# Tuning a minibinder against an XRE family regulator

The starting design is an 89-residue minibinder that rests its first and third helices against an XRE family transcriptional regulator from Alphaproteobacteria.

Target sequence: MSEFSQPFASVWDAIEETPEEAEHMKLRAALMRTITQHVRDELLQRQGLSQSDAAQRLGMTQPRLSDLLRGKIGLFSIDALVGIGAKAGMRFEITPITHHAA

Starting binder: SRFARLRRRHKAKVLRLAREVEAEGGILPESRERLRRLFKEVLREIDAIEPDDGDDDDGDAEFNARANDLFWRLDLAYRAARAEAARAQ

In silico complex, binder last:
């Protein structure tokens, strides 16, 4: 018998109605987090680009880059995020987590 | 309006999440207070979602997209709270 509630892995597990939707949003959020951090750290800070110059490097408009940096995840599909990451010089590797019935 | 039903549904999800987080041990008191403040803010912002397209099917999609922005903020804050708790051990 547990005396304490266990941490859950993600807010999306509590919010989404199905495991499939939760896994989708977890991956989308992970991409969003990683890409926005990289854009801030590499393009804006290390290279010193303005948001306008960073948007040009990423092949998008400055308003769309602003939406990305503000965390408007609802405007960015997984497909879009993968493309943005590639233009930012990122490569992604996927390591699935599989759980087998015990 | 039909957005009233969407607001109620999404707020119910946030409230359920808030109860689960309150039951979770290990979160530092200051982290917990920041989460509580954010939960209250998110509930208010869900009430403020007004899709530009009115009552059509595109309005539901826009509502859900804006709600996802709020859930993104909750996800970031919860991850930060867990990291703070882990560093305190």
């Amino acid at each position: 018998m547990s005396e304490f509630s266990q941490p859950f892995a993600s807010v999306w597990d509590a919010i989404e109605e199905t495991p499939e939707e939760a896994e989708h949003m977890k991956l989308r959020a992970a991409l969003m987090r990683t890409i926005t951090q990289h854009v801030r750290d590499e393009l804006l800070q290390r290279q010193g680009l303005s948001q306008s110059d960073a948007a040009q490097r990423l092949g998008m408009t400055q308003p769309r880059l602003s939406d990305l940096l503000r965390g408007k995840i609802g405007l960015f599909s997984i497909d879009a995020l993968v493309g943005i990451g590639a233009k930012a010089g990122m490569r992604f590797e996927i390591t699935p987590i599989t759980h087998h019935a015990a | 309006s039909r957005f009233a039903r969407l607001r109620r549904r999404h707020k119910a999800k946030v409230l359920r999440l808030a109860r689960e987080v309150e039951a979770e041990g290990g979160i530092l008191p200051e982290s917990r207070e920041r989460l509580r403040r954010l939960f209250k803010e998110v509930l208010r912002e869900i009430d403020a979602i007004e899709p530009d397209d009115g009552d059509d099917d595109d309005g539901d999609a826009e509502f859900n997209a804006r709600a996802n922005d709020l859930f993104w903020r909750l996800d970031l804050a919860y991850r930060a709270a867990r990291a703070e708790a882990a560093r305190a051990q």

Binder helix 1 lies along the target's N-terminal stretch, from Phe8 to Glu17. Helix 3 shares that stretch and also reaches target Met25, Ala29, Met32, Arg33 and the segment from Gly71 to Gly74. Every structure and binding effect described here is predicted by computation, not measured.

1. What does p.Ala65Gly/p.Asp69Asn do to helix 3? Predicted affinity is higher, and this mutant becomes the baseline. Binder Gly65 gives up most of alanine's contact with target Gly74. Asn69, like the aspartate, leans on target Lys72 and hydrogen-bonds to the backbone of Ile73 and Gly74. New hydrogen bonds join binder Ala23 to target Ser5 and binder Asp75 to target Trp12. A neutral amide may suit the target's backbone better, but neither swap can be credited alone.

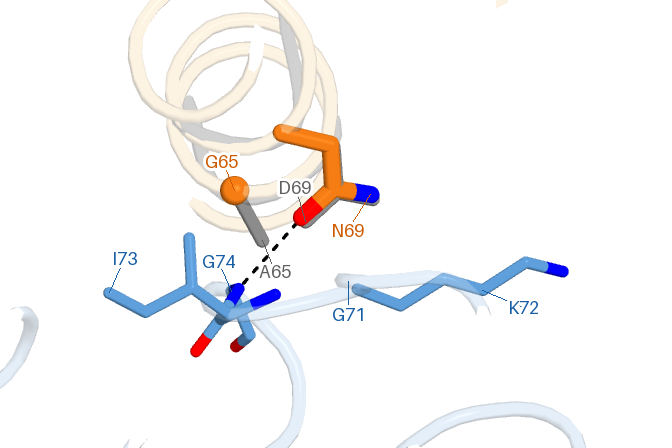
The p.Ala65Gly/p.Asp69Asn swaps beside target Gly71 to Gly74, with old side chains gray, new ones orange and target residues blue. Throughout, dashed lines are the polar contacts of just the one model drawn; the text counts only contacts that most of the models share.

2. How does p.Glu24Gln/p.Arg79Glu fare? It is predicted to be deleterious. Binder Gln24 still touches target Pro7, and Glu79 turns a like-charge encounter with target Arg33 into a salt bridge. However, binder Asp75 loses its own bridge to Arg33, as does binder Lys13 with target Glu17. The new acid may compete with Asp75 for the same partner.

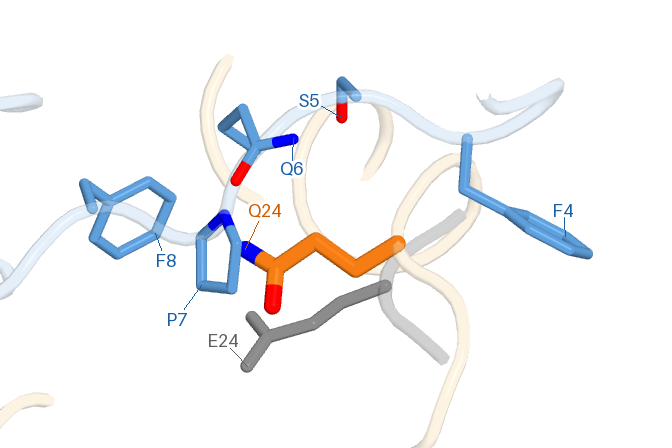
The p.Glu24Gln swap beside target Phe4 to Phe8.

3. What happens when p.Asp75Arg reverses a charge in helix 3? Predicted affinity is far lower. Binder Asp75 hydrogen-bonds to target Trp12 and the Val11 backbone while pairing with Arg33, whereas the mutant cannot be placed reliably. A long, positive side chain probably suits neither the space nor the neighboring arginine.

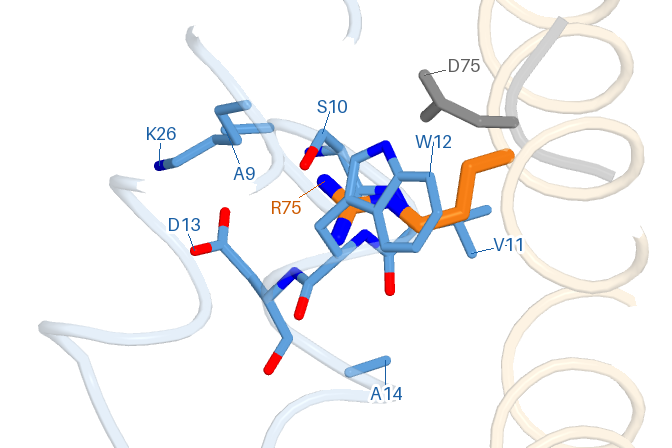
The p.Asp75Arg swap overlaid on the baseline pose, near target Val11, Trp12 and Asp13.

4. What about an uncharged side chain there, with p.Asp75Met? The swap is predicted to be strongly deleterious, and no dependable binding arrangement emerges. Methionine could offer hydrophobic contact to target Val11 and Trp12, but cannot reproduce aspartate's polar bonds, which suggests that those matter.

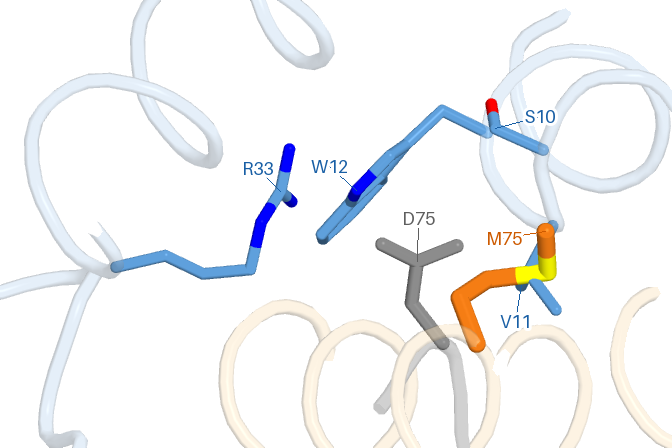
The p.Asp75Met swap overlaid on the baseline pose, near target Val11, Trp12 and Arg33.

5. How does the interface respond to p.Trp72Tyr/p.Asp75Glu? Predicted affinity is much lower. In the baseline, binder Trp72 sits against target Ala29, Met32, Arg33, Gly71 and Ile73; the mutant's placement is uncertain. Glutamate keeps the charge of Asp75, but its extra methylene may misalign the bonds. This pair alone cannot show which swap is responsible.

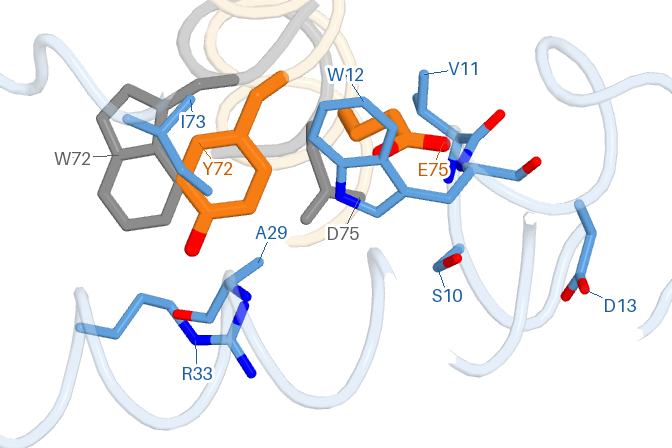
The p.Trp72Tyr/p.Asp75Glu swaps overlaid on the baseline pose, near target Trp12, Ala29 and Arg33.

6. What comes of p.Gly65Leu/p.Asn69Tyr? The pair is predicted to be highly deleterious and yields no trustworthy complex. Binder Gly65 and Asn69 face target Lys72 to Gly74, where larger side chains could crowd the backbone and forfeit asparagine's hydrogen bonds.

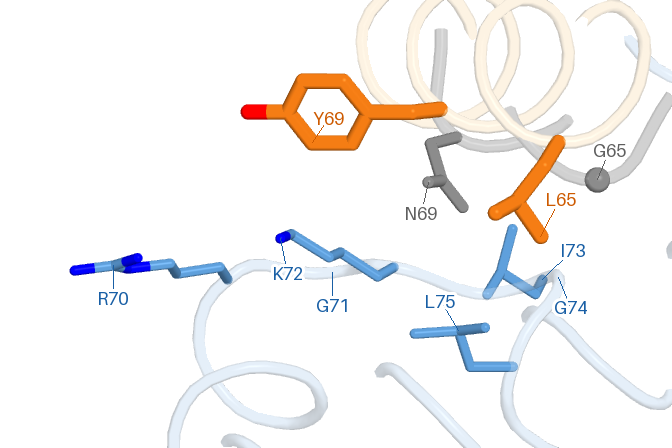
The p.Gly65Leu/p.Asn69Tyr swaps beside target Arg70 to Leu75.

7. Over on helix 1, what does p.Glu20Leu do? Predicted affinity is lower. Leucine keeps glutamate's contact with target Phe8 and its backbone hydrogen bond to Ser5, so the local contacts do not explain the result. Farther away, binder Lys13 loses its bonds to target Ile15 and Glu17, which may contribute.

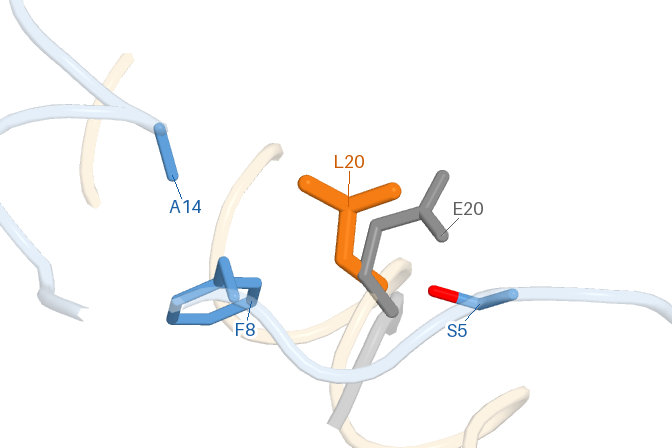
The p.Glu20Leu swap with target Ser5, Phe8 and Ala14.

8. And an aromatic ring at that position, with p.Glu20Trp? This is predicted to be deleterious. Binder Trp20 still meets target Phe8, but binder residues 20 and 23 lose their hydrogen bonds to target Ser5. Binder Asp75 and Tyr78 also lose theirs to the target backbone, so the bulky ring may nudge this stretch out of position.

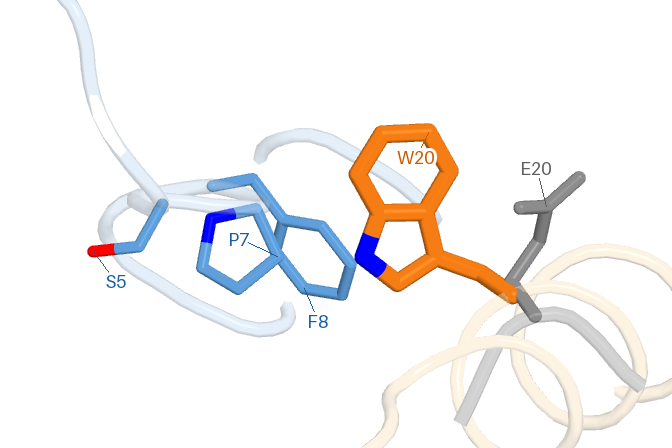
The p.Glu20Trp swap with target Ser5, Pro7 and Phe8.

9. What is the effect of p.Leu17Phe/p.Asp75Asn? Predicted affinity is far lower, with no clear docking arrangement. Binder Leu17 fits against target Phe8 and Val11, where phenylalanine may be too large. Asn75 keeps aspartate's shape but lacks the charge that pairs with target Arg33. Either swap could account for the loss.

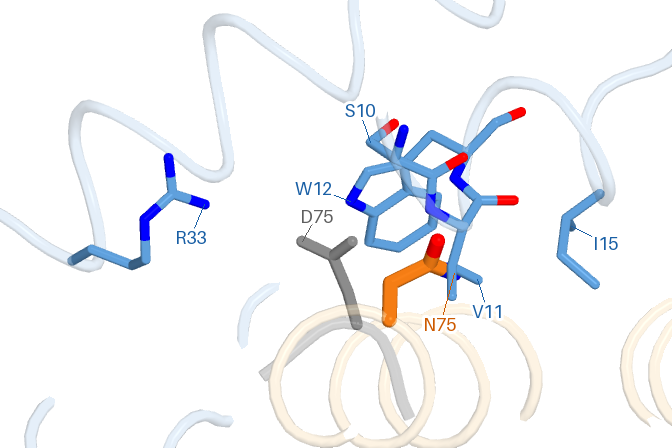
The p.Asp75Asn swap overlaid on the baseline pose, near target Val11, Trp12 and Arg33.

10. How does p.Lys13Phe/p.Tyr78Phe compare with the baseline? It is predicted to be strongly deleterious, and its position on the target is unresolved. Binder Lys13 pairs with target Glu17 and bonds to the Ile15 backbone, while binder Tyr78 bonds to the backbone of target Phe8. Phenylalanine has neither the amine nor the hydroxyl, a plausible reason for the drop.

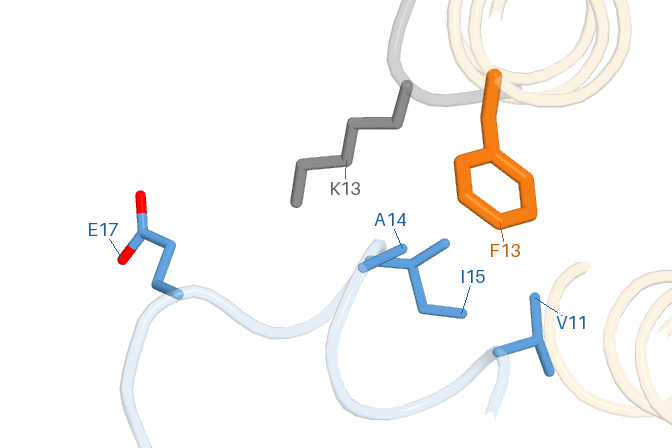
The p.Lys13Phe swap with target Val11, Ala14, Ile15 and Glu17.

11. What does p.Arg79His change? Predicted affinity is much lower, and the complex cannot be modelled with confidence. Binder Arg79 lies against target Arg33 despite their like charges. Its long side chain may supply contact that the shorter histidine cannot.

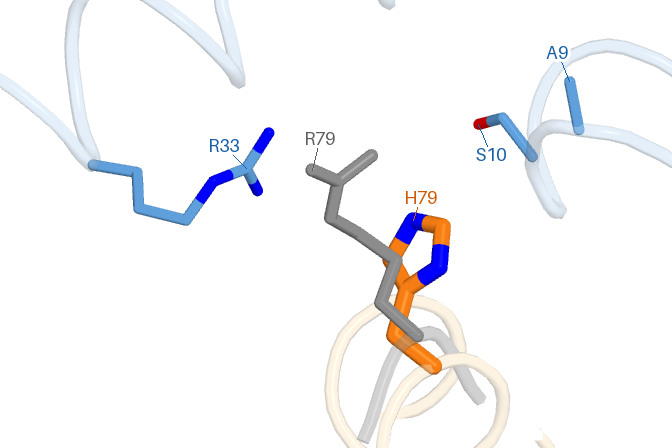
The p.Arg79His swap with target Ala9, Ser10 and Arg33.

12. Where does p.Asn69Val lead? It is predicted to be highly deleterious. Binder Val69 still touches target Lys72, but the hydrogen bonds to the Ile73 and Gly74 backbone disappear. This suggests that the site needs a polar group as well as a snug fit.

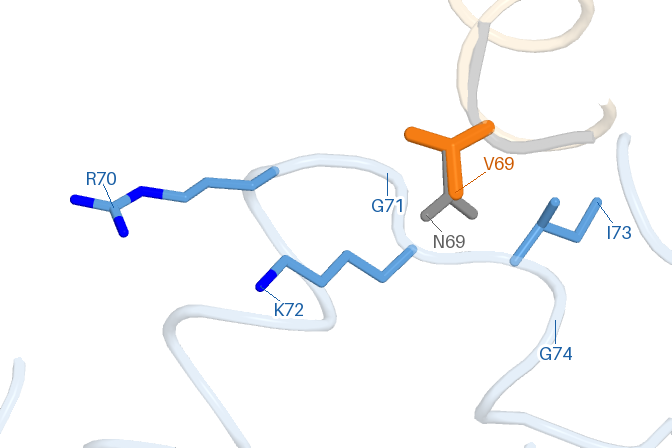
The p.Asn69Val swap beside target Arg70 to Gly74.

13. What does p.Trp72Tyr do on its own? Predicted affinity is higher, making this the new baseline. Binder Tyr72 keeps tryptophan's partners, adds contact with target Trp12 and hydrogen-bonds to the Arg33 backbone. These gains apparently outweigh the hydrogen bonds lost from binder Glu20 to target Ser5 and from binder Asp75 to target Val11. The result also points to Glu75 as the likely problem in mutant 5.

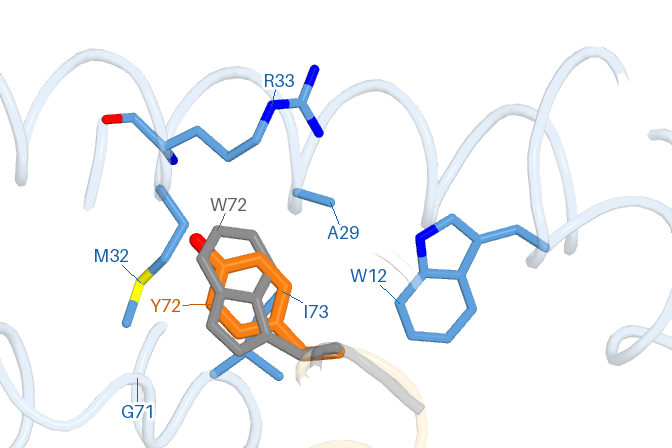
The p.Trp72Tyr swap among target Trp12, Ala29, Met32, Arg33, Gly71 and Ile73.

14. How does p.Phe71Tyr/p.Tyr72Ala turn out? The pair is predicted to be deleterious. Binder Tyr71 touches target Trp12 and Ile15 just as phenylalanine does, but Ala72 reaches only target Ile73 and makes no bond to Arg33. Losing the ring at binder position 72 is the likelier cause.

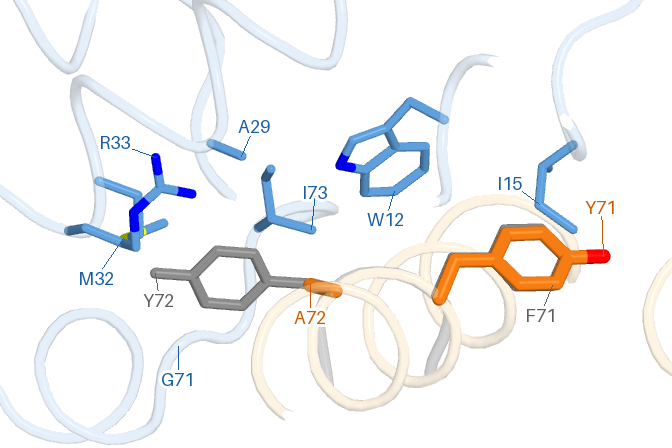
The p.Phe71Tyr/p.Tyr72Ala swaps near target Trp12, Ile15, Arg33 and Ile73.

15. What follows from p.Asn68Asp/p.Leu74Ala? Predicted affinity is far lower, and the mutant finds no convincing fit. Binder Asn68 rests on target Met25, a hydrophobic neighbor that may disfavor a charge. Binder Leu74 only grazes target Val11 but might support the binder's own fold. The effects cannot be separated here.

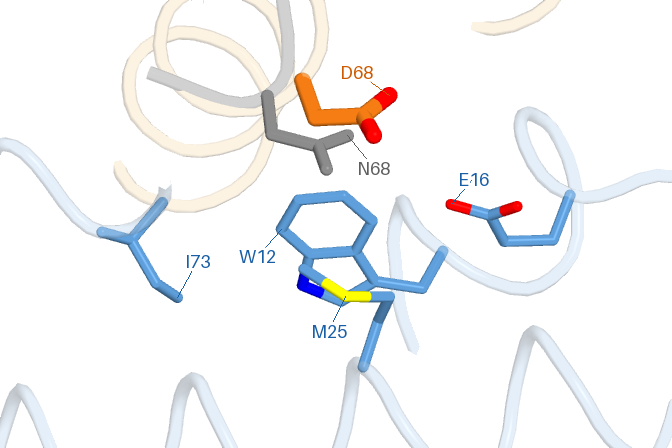
The p.Asn68Asp swap overlaid on the baseline pose, near target Trp12, Glu16, Met25 and Ile73.

16. What about p.Leu74Ala/p.Arg79His? This mutant is predicted to be strongly deleterious. Binder position 74 remains marginal to target Val11, while His79 merely brushes target Ala9 and Arg33, giving up arginine's closer contact. Given mutant 11, histidine could explain the drop without any contribution from alanine.

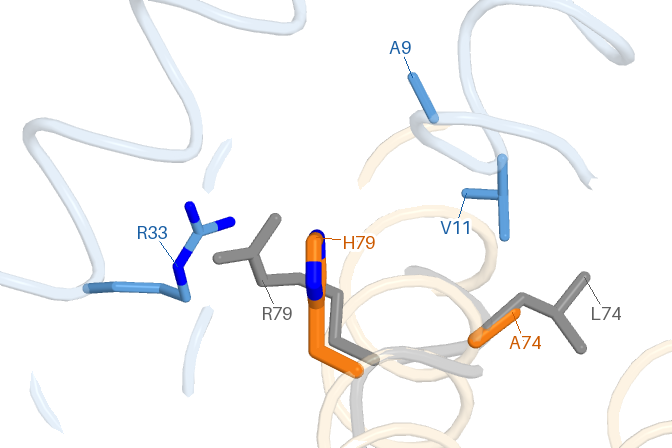
The p.Leu74Ala/p.Arg79His swaps with target Ala9, Val11 and Arg33.

17. How does p.Asp75Arg behave with binder Tyr72 in place? Predicted affinity is again far lower, and the binding geometry is uncertain. Binder Asp75 bonds to target Trp12 and Arg33 in this baseline too, so arginine probably replaces attraction with repulsion.

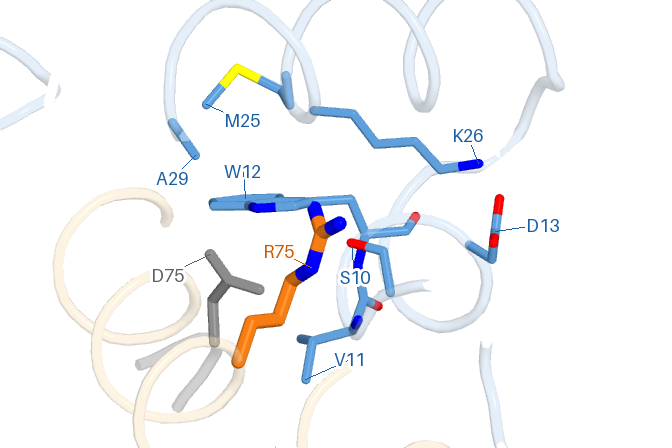
The p.Asp75Arg swap overlaid on the baseline pose, near target Trp12, Met25, Lys26 and Ala29.

The best design overall is mutant 13, which carries p.Ala65Gly/p.Asp69Asn/p.Trp72Tyr. Its predicted affinity is far higher than the starting design's, and its interface is modelled with confidence.

Final binder: SRFARLRRRHKAKVLRLAREVEAEGGILPESRERLRRLFKEVLREIDAIEPDDGDDDDGDAEFNGRANNLFYRLDLAYRAARAEAARAQ

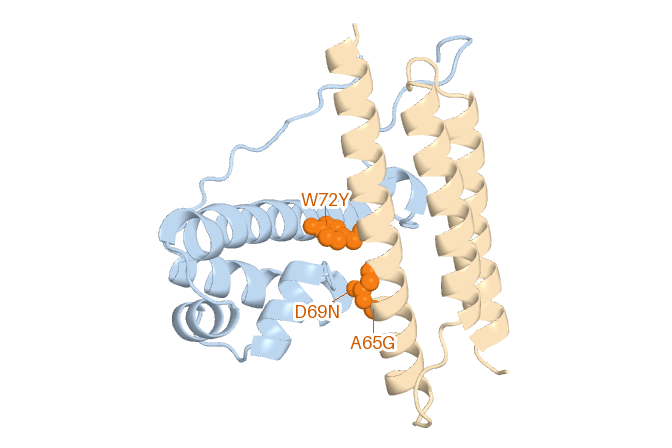
The whole final complex, with the target pale blue, the binder pale orange and the side chains that differ from the start as orange spheres.

The predictions favor a binder whose third helix carries most of the interface. Position 75 calls for aspartate, a short acid that meets target Trp12 and Arg33; every mutant replacing it has far lower predicted affinity. Position 72 suits an aromatic ring, with tyrosine preferred to tryptophan, probably because it also bonds to the target backbone. Position 69 suits a small polar side chain for the backbone of target Ile73 and Gly74, and the best combination tried is Asn69 with Gly65. Arginine is favored at 79 despite the nearby positive charge.

Along the target's N-terminal stretch, the predictions support keeping binder Glu20 and, on the weaker evidence of paired swaps, Lys13, Leu17 and Tyr78. They argue against bulky residues at 65 and 69 together, against trading polar anchors for hydrophobic groups, and against adding a salt bridge at the expense of an existing one.